# Fitting an antibody to the strands and tail of ThiS

The site on ThiS, a sulfur carrier protein from Bacteroidales, poses a problem of mixed chemistry. Small aliphatic side chains line its strands, a short helix carries an arginine, and the C-terminal tail presents two aromatic rings followed by two glycines. An antibody Fv has to cover the nonpolar surface without leaving charges or backbone groups buried and unpaired. All structures and binding effects here are computed predictions, not experimental measurements.

Target sequence: MNITINDVPLTLPSGSMLSDALAAKEIKLSGIATALNGTVIPAGRRQSTPLSEGDKIVIIKAFYGG

Starting Fv: VH: QVQLQESGPGLVKPSETLSLTCTVSGGSVSDGWYEWGWIRQPPGKGLEWIGSIEYSGSTYYNPSLKSRVTISVDTSKNQFSLKMNSMTAADTAVYYCARGRTVLVEGPSPSVGLYWSYWGQGTLVTVSS VL: QSALTQPPSVSGAPGQRVAISCTGSSAFDPDEFVVHWYQQLPRTAPKLLIYGNSKRPSGVPDRFSGSQSGTSASLVITGLQPEDEADYFCQSFDSSLDALVFGTGTKVTVL

Predicted complex (target, then binder):
Amino acid sequence: MNITINDVPLTLPSGSMLSDALAAKEIKLSGIATALNGTVIPAGRRQSTPLSEGDKIVIIKAFYGG
Amino acid sequence: QVQLQESGPGLVKPSETLSLTCTVSGGSVSDGWYEWGWIRQPPGKGLEWIGSIEYSGSTYYNPSLKSRVTISVDTSKNQFSLKMNSMTAADTAVYYCARGRTVLVEGPSPSVGLYWSYWGQGTLVTVSS
Amino acid sequence: QSALTQPPSVSGAPGQRVAISCTGSSAFDPDEFVVHWYQQLPRTAPKLLIYGNSKRPSGVPDRFSGSQSGTSASLVITGLQPEDEADYFCQSFDSSLDALVFGTGTKVTVL
Repeated sequence: MNITINDVPLTLPSGSMLSDALAAKEIKLSGIATALNGTVIPAGRRQSTPLSEGDKIVIIKAFYGG
Repeated sequence: QVQLQESGPGLVKPSETLSLTCTVSGGSVSDGWYEWGWIRQPPGKGLEWIGSIEYSGSTYYNPSLKSRVTISVDTSKNQFSLKMNSMTAADTAVYYCARGRTVLVEGPSPSVGLYWSYWGQGTLVTVSS
Repeated sequence: QSALTQPPSVSGAPGQRVAISCTGSSAFDPDEFVVHWYQQLPRTAPKLLIYGNSKRPSGVPDRFSGSQSGTSASLVITGLQPEDEADYFCQSFDSSLDALVFGTGTKVTVL
């Protein structure tokens, strides 16, 4: 399936989770927030949030100094 | 429907430690969607954020209070708690617990914000001899 | 010096429109300014009215609306009703303080 991270295309196996997309791009997880199709997905839900064809992931600086 | 209820003493002597507990029902303190926070309001005055705890156990504190505040979670009781050391008369306030969530604001420079969707009823804490 | 400044009070007759400003200090970045609004009825806990500048949670009437421009935000109440007499607080994150901050508060009086 084909998705985007910050408008950059990424192809992942069917059944991949949000955490798999972050791992595939070797994204540093500290100090970030992630949104899927306009909804912020907290870090505690990344491994249980399935991806679908055409999904849009946005990575944003977290607001806390972390 | 999630509900939050503060519990603890209503009267604290100067220099002593405040301990408050927030009991969550209709939801879970370990739910990864949410953060849990403490906010206070001196009588007749505005709101002050004390601190927050997220699913990972990470805590964030108002820098003005950080040296004397500890927030913790007890998942077995579905509770989170506030300890505040060295209480003074200036700490007299209604203390609220609240459940928070993060929203995306889209645009050319996307940004996020944390907001408090559900609040407890509040508990008055008076610091007096 | 408050990070988020609101007028101390505004008033209107039933059915009128009132607006409440929330102005961030120079510490706020206009490209990352996200504001939430809370209503506090007398002797009650705050209640979320608006989040993410303009979003309304379920159960909040559409006569409450929010907007943001630069480091300013506005809450507008149309069709003002007697039960809208309350204190209203904006809230944001001040990155210079690394802290969530609430505005100074506005009392709305219904005449």

Numbering runs sequentially along each chain and follows no antibody scheme. Each variant is built on, and compared with, the best design so far, called the working design.

## Heavy-chain S111P

Heavy-chain S111P, in CDR-H3, ranks far lower than the starting design. The serine only grazes target Ile60, yet with proline the complex cannot be modelled reliably. Proline restricts the backbone and removes its amide hydrogen, so the trouble may lie in the shape of the loop.

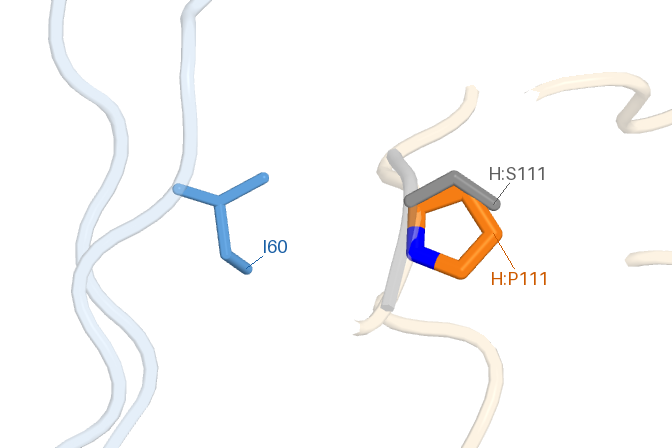
Heavy-chain S111P laid onto the earlier pose, with the old side chain in gray, the new one in orange and target Ile60 in blue. Throughout, dashed lines are the polar contacts of just the one model drawn; some don't hold up in repeat predictions, and the text doesn't count them.

## Heavy-chain G32S

With heavy-chain G32S, in CDR-H1, predicted affinity rises. Glycine makes only glancing contact with target Pro42 and Arg45, whereas serine hydrogen-bonds to that arginine. A small polar residue seems to fit beside the existing salt bridge from heavy-chain Asp31, giving the arginine another partner. This becomes the working design.

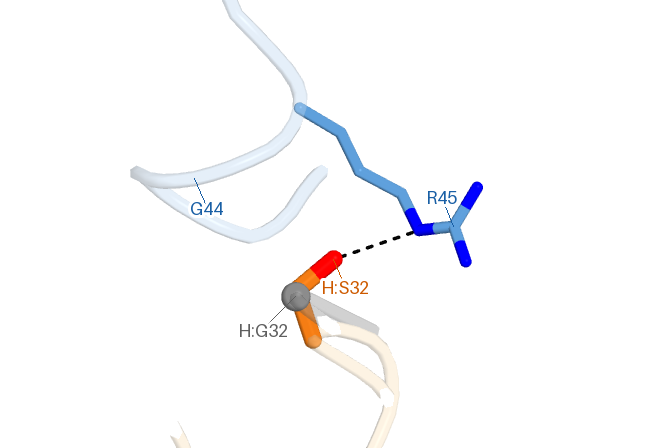
Heavy-chain G32S with target Gly44 and Arg45.

## Heavy-chain D31P + light-chain F93V + D98N

Combining heavy-chain D31P with light-chain F93V + D98N is predicted to be severely damaging. Beforehand, heavy-chain Asp31 pairs with target Arg45, while in CDR-L3 Phe93 rests against target Phe63 and Tyr64 and Asp98 hydrogen-bonds to the backbone of target Gly65. The variant has no dependable pose. Proline cannot keep the salt bridge, but the loss cannot be assigned to any one mutation.

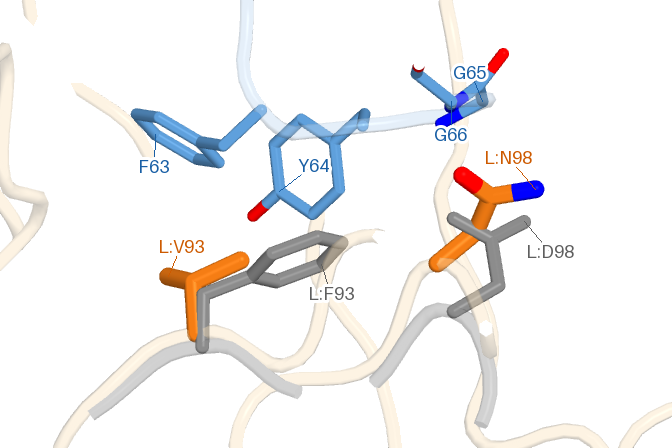
Light-chain F93V + D98N laid onto the earlier pose, beside target Phe63, Tyr64, Gly65 and Gly66.

## Heavy-chain L104Y

The CDR-H3 variant heavy-chain L104Y is predicted to bind better. Leucine touches target Gly38 and Ile60; tyrosine keeps these contacts and also reaches Ala35 and Val58 on the target's strands. A broad ring probably covers this patch of small nonpolar residues more completely. The mutation joins heavy-chain G32S in the working design.

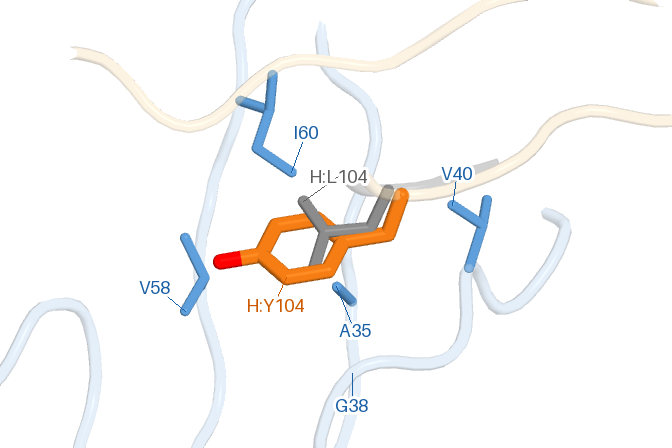
Heavy-chain L104Y with target Ala35, Gly38, Val40, Val58 and Ile60.

## Heavy-chain S32F

Predicted affinity falls sharply with heavy-chain S32F. The ring lies against target Gly44 and Arg45, but the serine's hydrogen bond to that arginine disappears, as does the salt bridge from heavy-chain Asp31. Bulk here apparently disrupts the arginine's polar surroundings, and the serine stays.

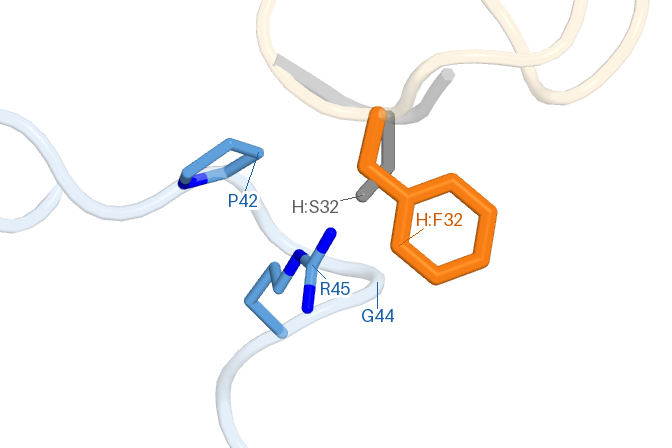
Heavy-chain S32F with target Pro42, Gly44 and Arg45.

## Heavy-chain T102M

Heavy-chain T102M, in CDR-H3, ranks about level with the working design. Threonine contacts target Val40, and the longer methionine extends to target Phe63 as well. Meanwhile light-chain Asp98 loses its hydrogen bond to the backbone of target Gly65. Gain and loss may cancel, and the mutation is not kept.

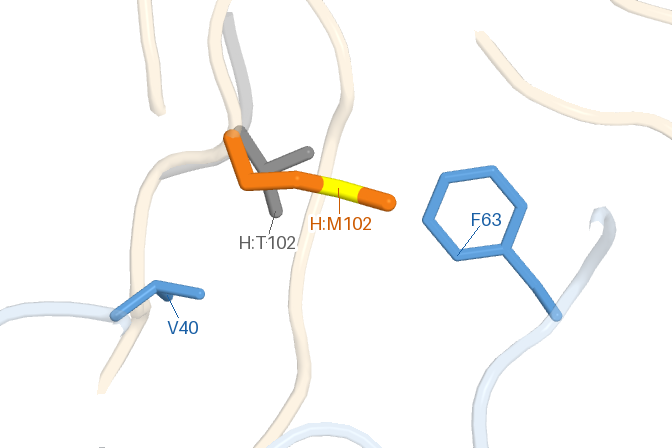
Heavy-chain T102M with target Val40 and Phe63.

## Heavy-chain S111G

Heavy-chain S111G is predicted to bind worse. Like serine, glycine scarcely meets target Ile60. Elsewhere, heavy-chain Thr102 gains contact with target Phe63, and heavy-chain Tyr55 loses its hydrogen bond to the backbone of target Gly44. Since both proline and glycine do worse, serine may support a loop conformation that suffers from either restriction or added freedom.

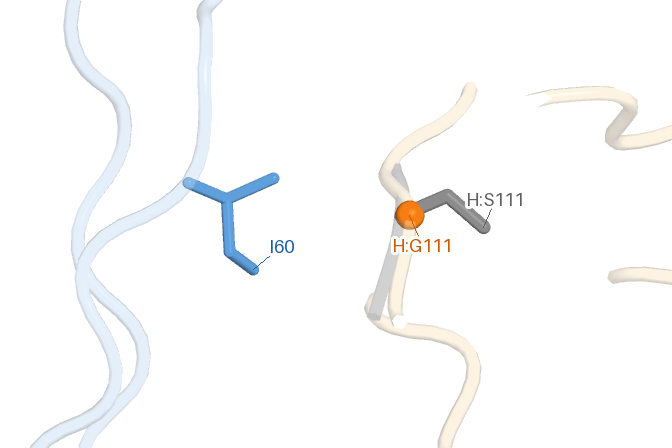
Heavy-chain S111G beside target Ile60.

## Heavy-chain W33S + V112P + light-chain D98E

Heavy-chain W33S + V112P together with light-chain D98E ranks far lower. In the working design, heavy-chain Trp33 covers target Thr39, Ile41, Pro42 and Arg45, heavy-chain Val112 meets target Ala33, Ile60 and Phe63, and light-chain Asp98 bonds to the tail's backbone. No trustworthy pose emerges for the variant. Losing the indole, constraining CDR-H3 and lengthening the acid could each contribute.

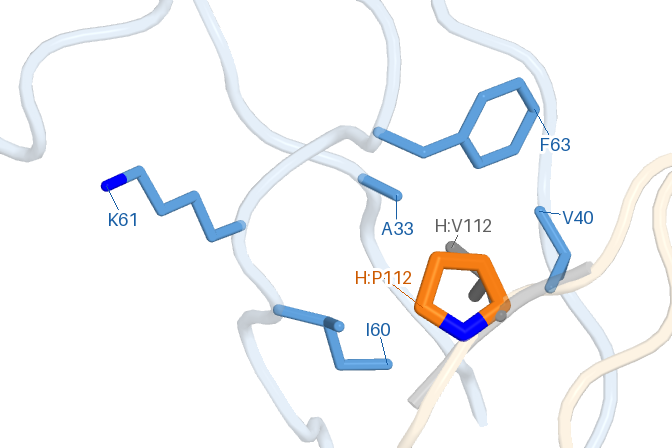
Heavy-chain V112P laid onto the earlier pose, with target Ala33, Val40, Ile60, Lys61 and Phe63.

## Heavy-chain Y55W

In CDR-H2, heavy-chain Y55W is predicted to be tolerated, without benefit. Tyrosine touches target Gly44 and hydrogen-bonds to its backbone; tryptophan gives up the bond but spreads over target Ala43 and Gly44. Wider coverage of the helix plausibly makes up the difference. The working design keeps tyrosine.

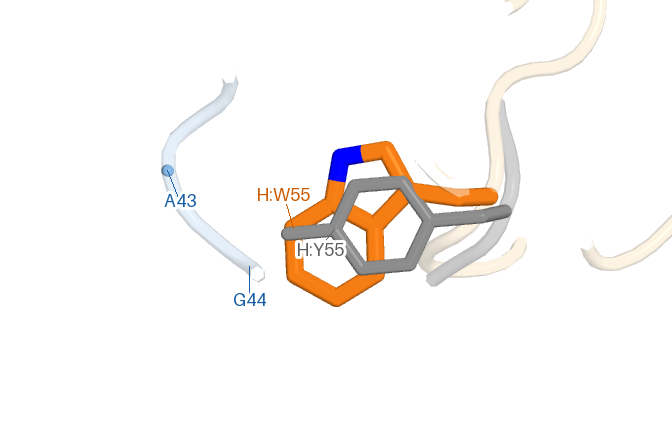
Heavy-chain Y55W with target Ala43 and Gly44.

## Heavy-chain P110I

Heavy-chain P110I, in CDR-H3, is predicted to bind much worse. Proline sits against target Val58, and isoleucine keeps that contact while adding target Ile60, so the contacts do not explain the result. One possibility is that the proline ring holds the loop in a shape suited to the strands.

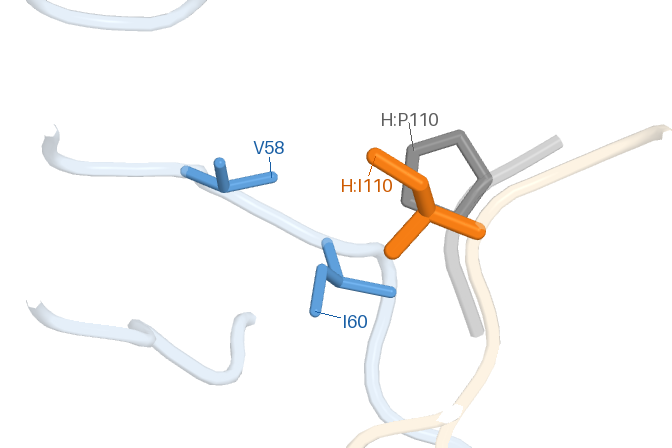
Heavy-chain P110I with target Val58 and Ile60.

## Light-chain K55R

Predicted affinity is essentially unchanged by light-chain K55R. Neither residue at this CDR-L2 position makes lasting contact with ThiS, and the positive charge is conserved, so the interface probably sees little difference. The lysine stays.

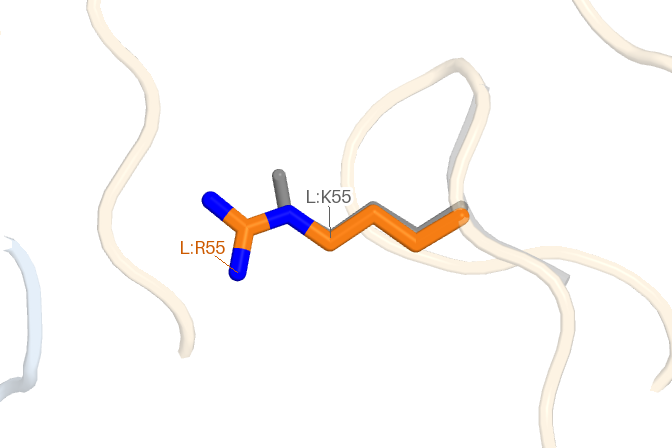
Light-chain K55R, with no target residue near enough to be drawn.

## Heavy-chain Y104F

Heavy-chain Y104F ranks about the same as the working design. Phenylalanine covers target Ala35, Gly38, Val58 and Ile60 just as tyrosine does. This suggests that the earlier gain over leucine comes from the aromatic ring, with little owed to the hydroxyl. Tyrosine is retained.

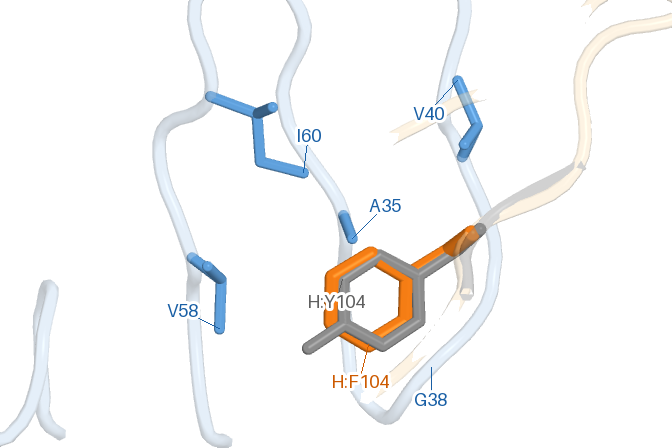
Heavy-chain Y104F with target Ala35, Gly38, Val40, Val58 and Ile60.

## Heavy-chain W33D + Y60D + Y104L

With heavy-chain W33D + Y60D + Y104L, predicted affinity falls steeply. The variant removes the rings that cover the target's Pro42 region, its Tyr64 and its strand patch, respectively, and no convincing pose remains. Leucine at heavy-chain 104 has already ranked below tyrosine, but the effects of the two new carboxylates cannot be separated from it.

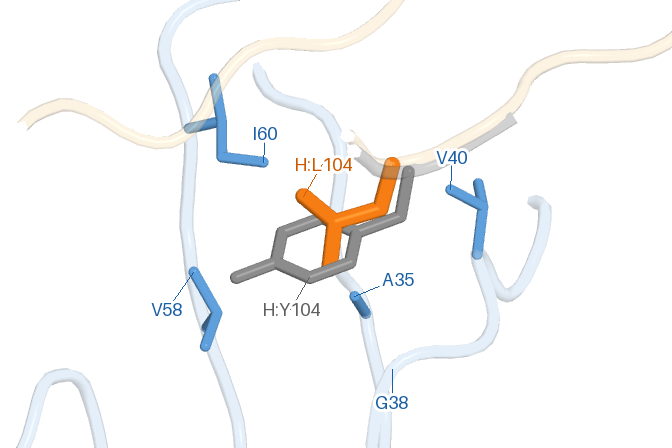
Heavy-chain Y104L with target Ala35, Gly38, Val40, Val58 and Ile60.

## Light-chain D98L

Light-chain D98L is predicted to be roughly neutral. Leucine trades the aspartate's hydrogen bond to the target Gly65 backbone for contact with target Phe63. Target Tyr64 loses its hydrogen bonds to heavy-chain Glu35 and Ser52 and its contact with heavy-chain framework Trp49, but meets heavy-chain Thr102. Heavy-chain Glu35 now bonds to the Gly65 backbone, and heavy-chain Tyr60 reaches Phe63. The tail seems able to settle in more than one comparable arrangement. The mutation is not carried forward.

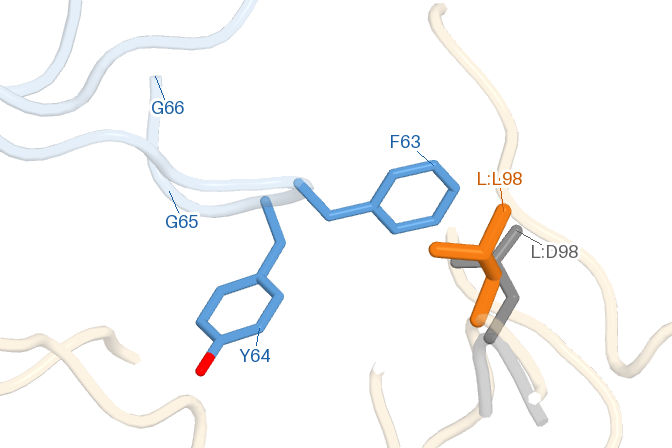
Light-chain D98L with target Phe63, Tyr64, Gly65 and Gly66.

## Heavy-chain W33Y

Heavy-chain W33Y, in CDR-H1, ranks lower. Tyrosine still lies against target Pro42 and Arg45, but no longer reaches target Thr39 and Ile41. An aromatic ring alone appears insufficient, as the larger indole spans more of this loop. Tryptophan stays.

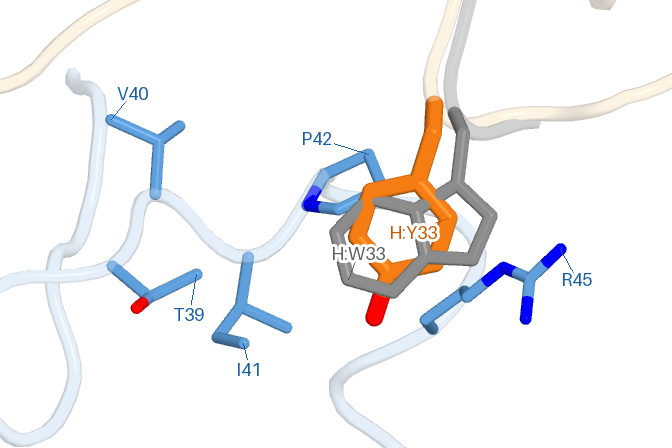
Heavy-chain W33Y with target Thr39, Val40, Ile41, Pro42 and Arg45.

## Heavy-chain S32G + T102D + light-chain F93Y

The variant carrying heavy-chain S32G + T102D and light-chain F93Y is predicted to bind far worse. Glycine forfeits the hydrogen bond to target Arg45. Heavy-chain Asp102 still touches target Val40 and adds a hydrogen bond to target Tyr64, while light-chain Tyr93 keeps contact with the tail's aromatic residues and bonds to the target Phe63 backbone. Tyr64, however, loses heavy-chain Glu35, Trp49 and Ser52 as partners. The new bonds seem not to compensate, though only the glycine has been shown to be unfavorable by itself.

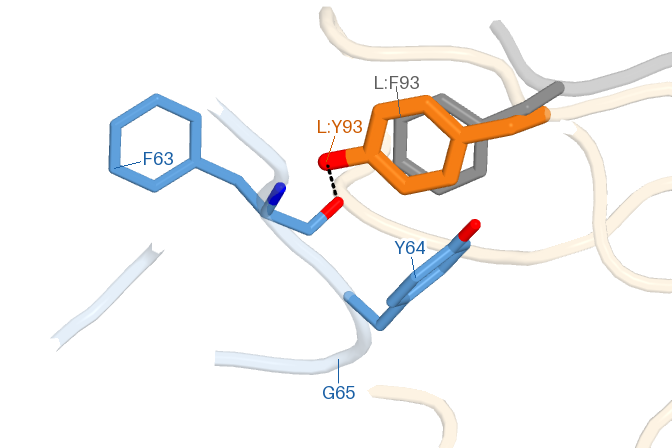
Light-chain F93Y with target Phe63, Tyr64 and Gly65.

## Heavy-chain E35T + Y60D + light-chain F93V

Heavy-chain E35T + Y60D with light-chain F93V is predicted to be advantageous, and becomes the working design. In CDR-H1, Glu35 gives up its hydrogen bond to target Tyr64, and the threonine has no stable target contact. In CDR-H2, Asp60 meets target Phe63 in place of the old tyrosine's contact with Tyr64. Light-chain Val93 still touches both of these target residues.

Target Tyr64 also leaves heavy-chain Trp49 and Ser52 and gains heavy-chain Thr102. Heavy-chain Glu54 bonds to the target Gly65 backbone, heavy-chain Ser32 reaches target Pro42, and heavy-chain Val112 loses target Phe63. The smaller side chains may let the tail reseat more favorably, but the credit belongs to the set. Heavy-chain Y60D and light-chain F93V each appear earlier in much poorer variants, so a poor combination does not rule out its members.

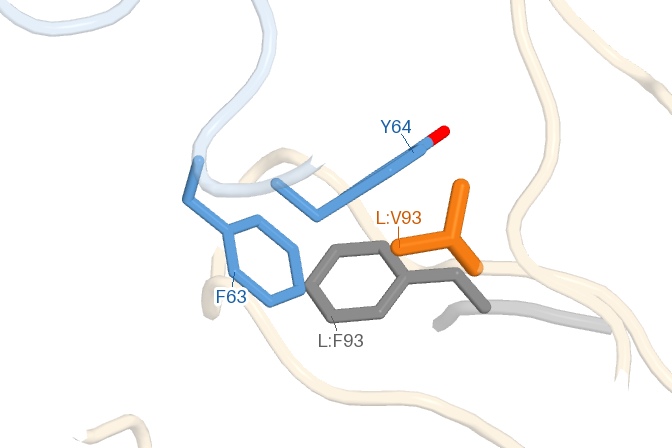
Light-chain F93V with target Phe63 and Tyr64.

## Heavy-chain Y104I + P110W + V112R

Heavy-chain Y104I + P110W + V112R ranks far lower. In the working design's CDR-H3, Tyr104 covers the strand patch, Pro110 touches target Val58, and Val112 contacts target Ile60 and Tyr64, bonding to the latter through its own backbone. The variant cannot be placed on ThiS with confidence. Losing the aromatic ring, replacing the proline and bringing charge to a nonpolar surface are all plausible causes.

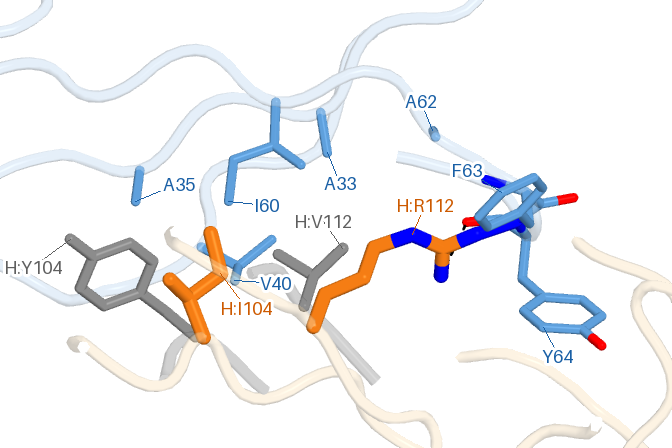
Heavy-chain Y104I + V112R with target Ala33, Ala35, Val40, Ile60, Ala62, Phe63 and Tyr64.

## The resulting design

The best design carries heavy-chain G32S + E35T + Y60D + L104Y and light-chain F93V. It ranks far higher than the start, and its interface is predicted with confidence.

Final Fv: VH: QVQLQESGPGLVKPSETLSLTCTVSGGSVSDSWYTWGWIRQPPGKGLEWIGSIEYSGSTDYNPSLKSRVTISVDTSKNQFSLKMNSMTAADTAVYYCARGRTVYVEGPSPSVGLYWSYWGQGTLVTVSS VL: QSALTQPPSVSGAPGQRVAISCTGSSAFDPDEFVVHWYQQLPRTAPKLLIYGNSKRPSGVPDRFSGSQSGTSASLVITGLQPEDEADYFCQSVDSSLDALVFGTGTKVTVL

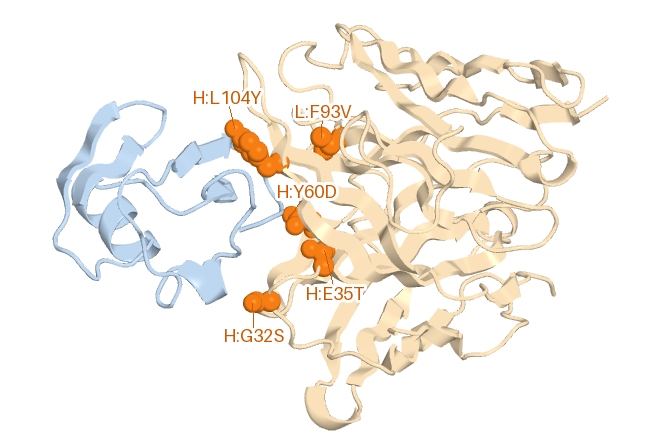
The whole final complex, with ThiS in pale blue, the Fv in pale orange and side chains that differ from the start as orange spheres.

## What ThiS wants from a binder

Around target Pro42 and Arg45, the predictions favor an acid at heavy-chain 31, a small hydrogen-bonding residue at 32 and tryptophan at 33. Beside target Gly44, heavy-chain 55 accepts tyrosine or tryptophan.

Over the strands, they favor an aromatic ring at heavy-chain 104, either tyrosine or phenylalanine, in a loop that retains heavy-chain Pro110 and Ser111, with heavy-chain Val112 against target Ile60.

At the tail, the preferred model combines the smaller heavy-chain Thr35 and Asp60 with light-chain Val93. Heavy-chain Thr102, Val112 and Leu114 provide largely nonpolar contact for target Tyr64, light-chain Asp98 touches target Phe63, and heavy-chain Glu54 hydrogen-bonds to the target Gly65 backbone.

The predictions argue against bulk at heavy-chain 32, a smaller side chain at 33, and changes to backbone freedom at 110 and 111. They also give little reason to add a contact that costs an existing polar interaction.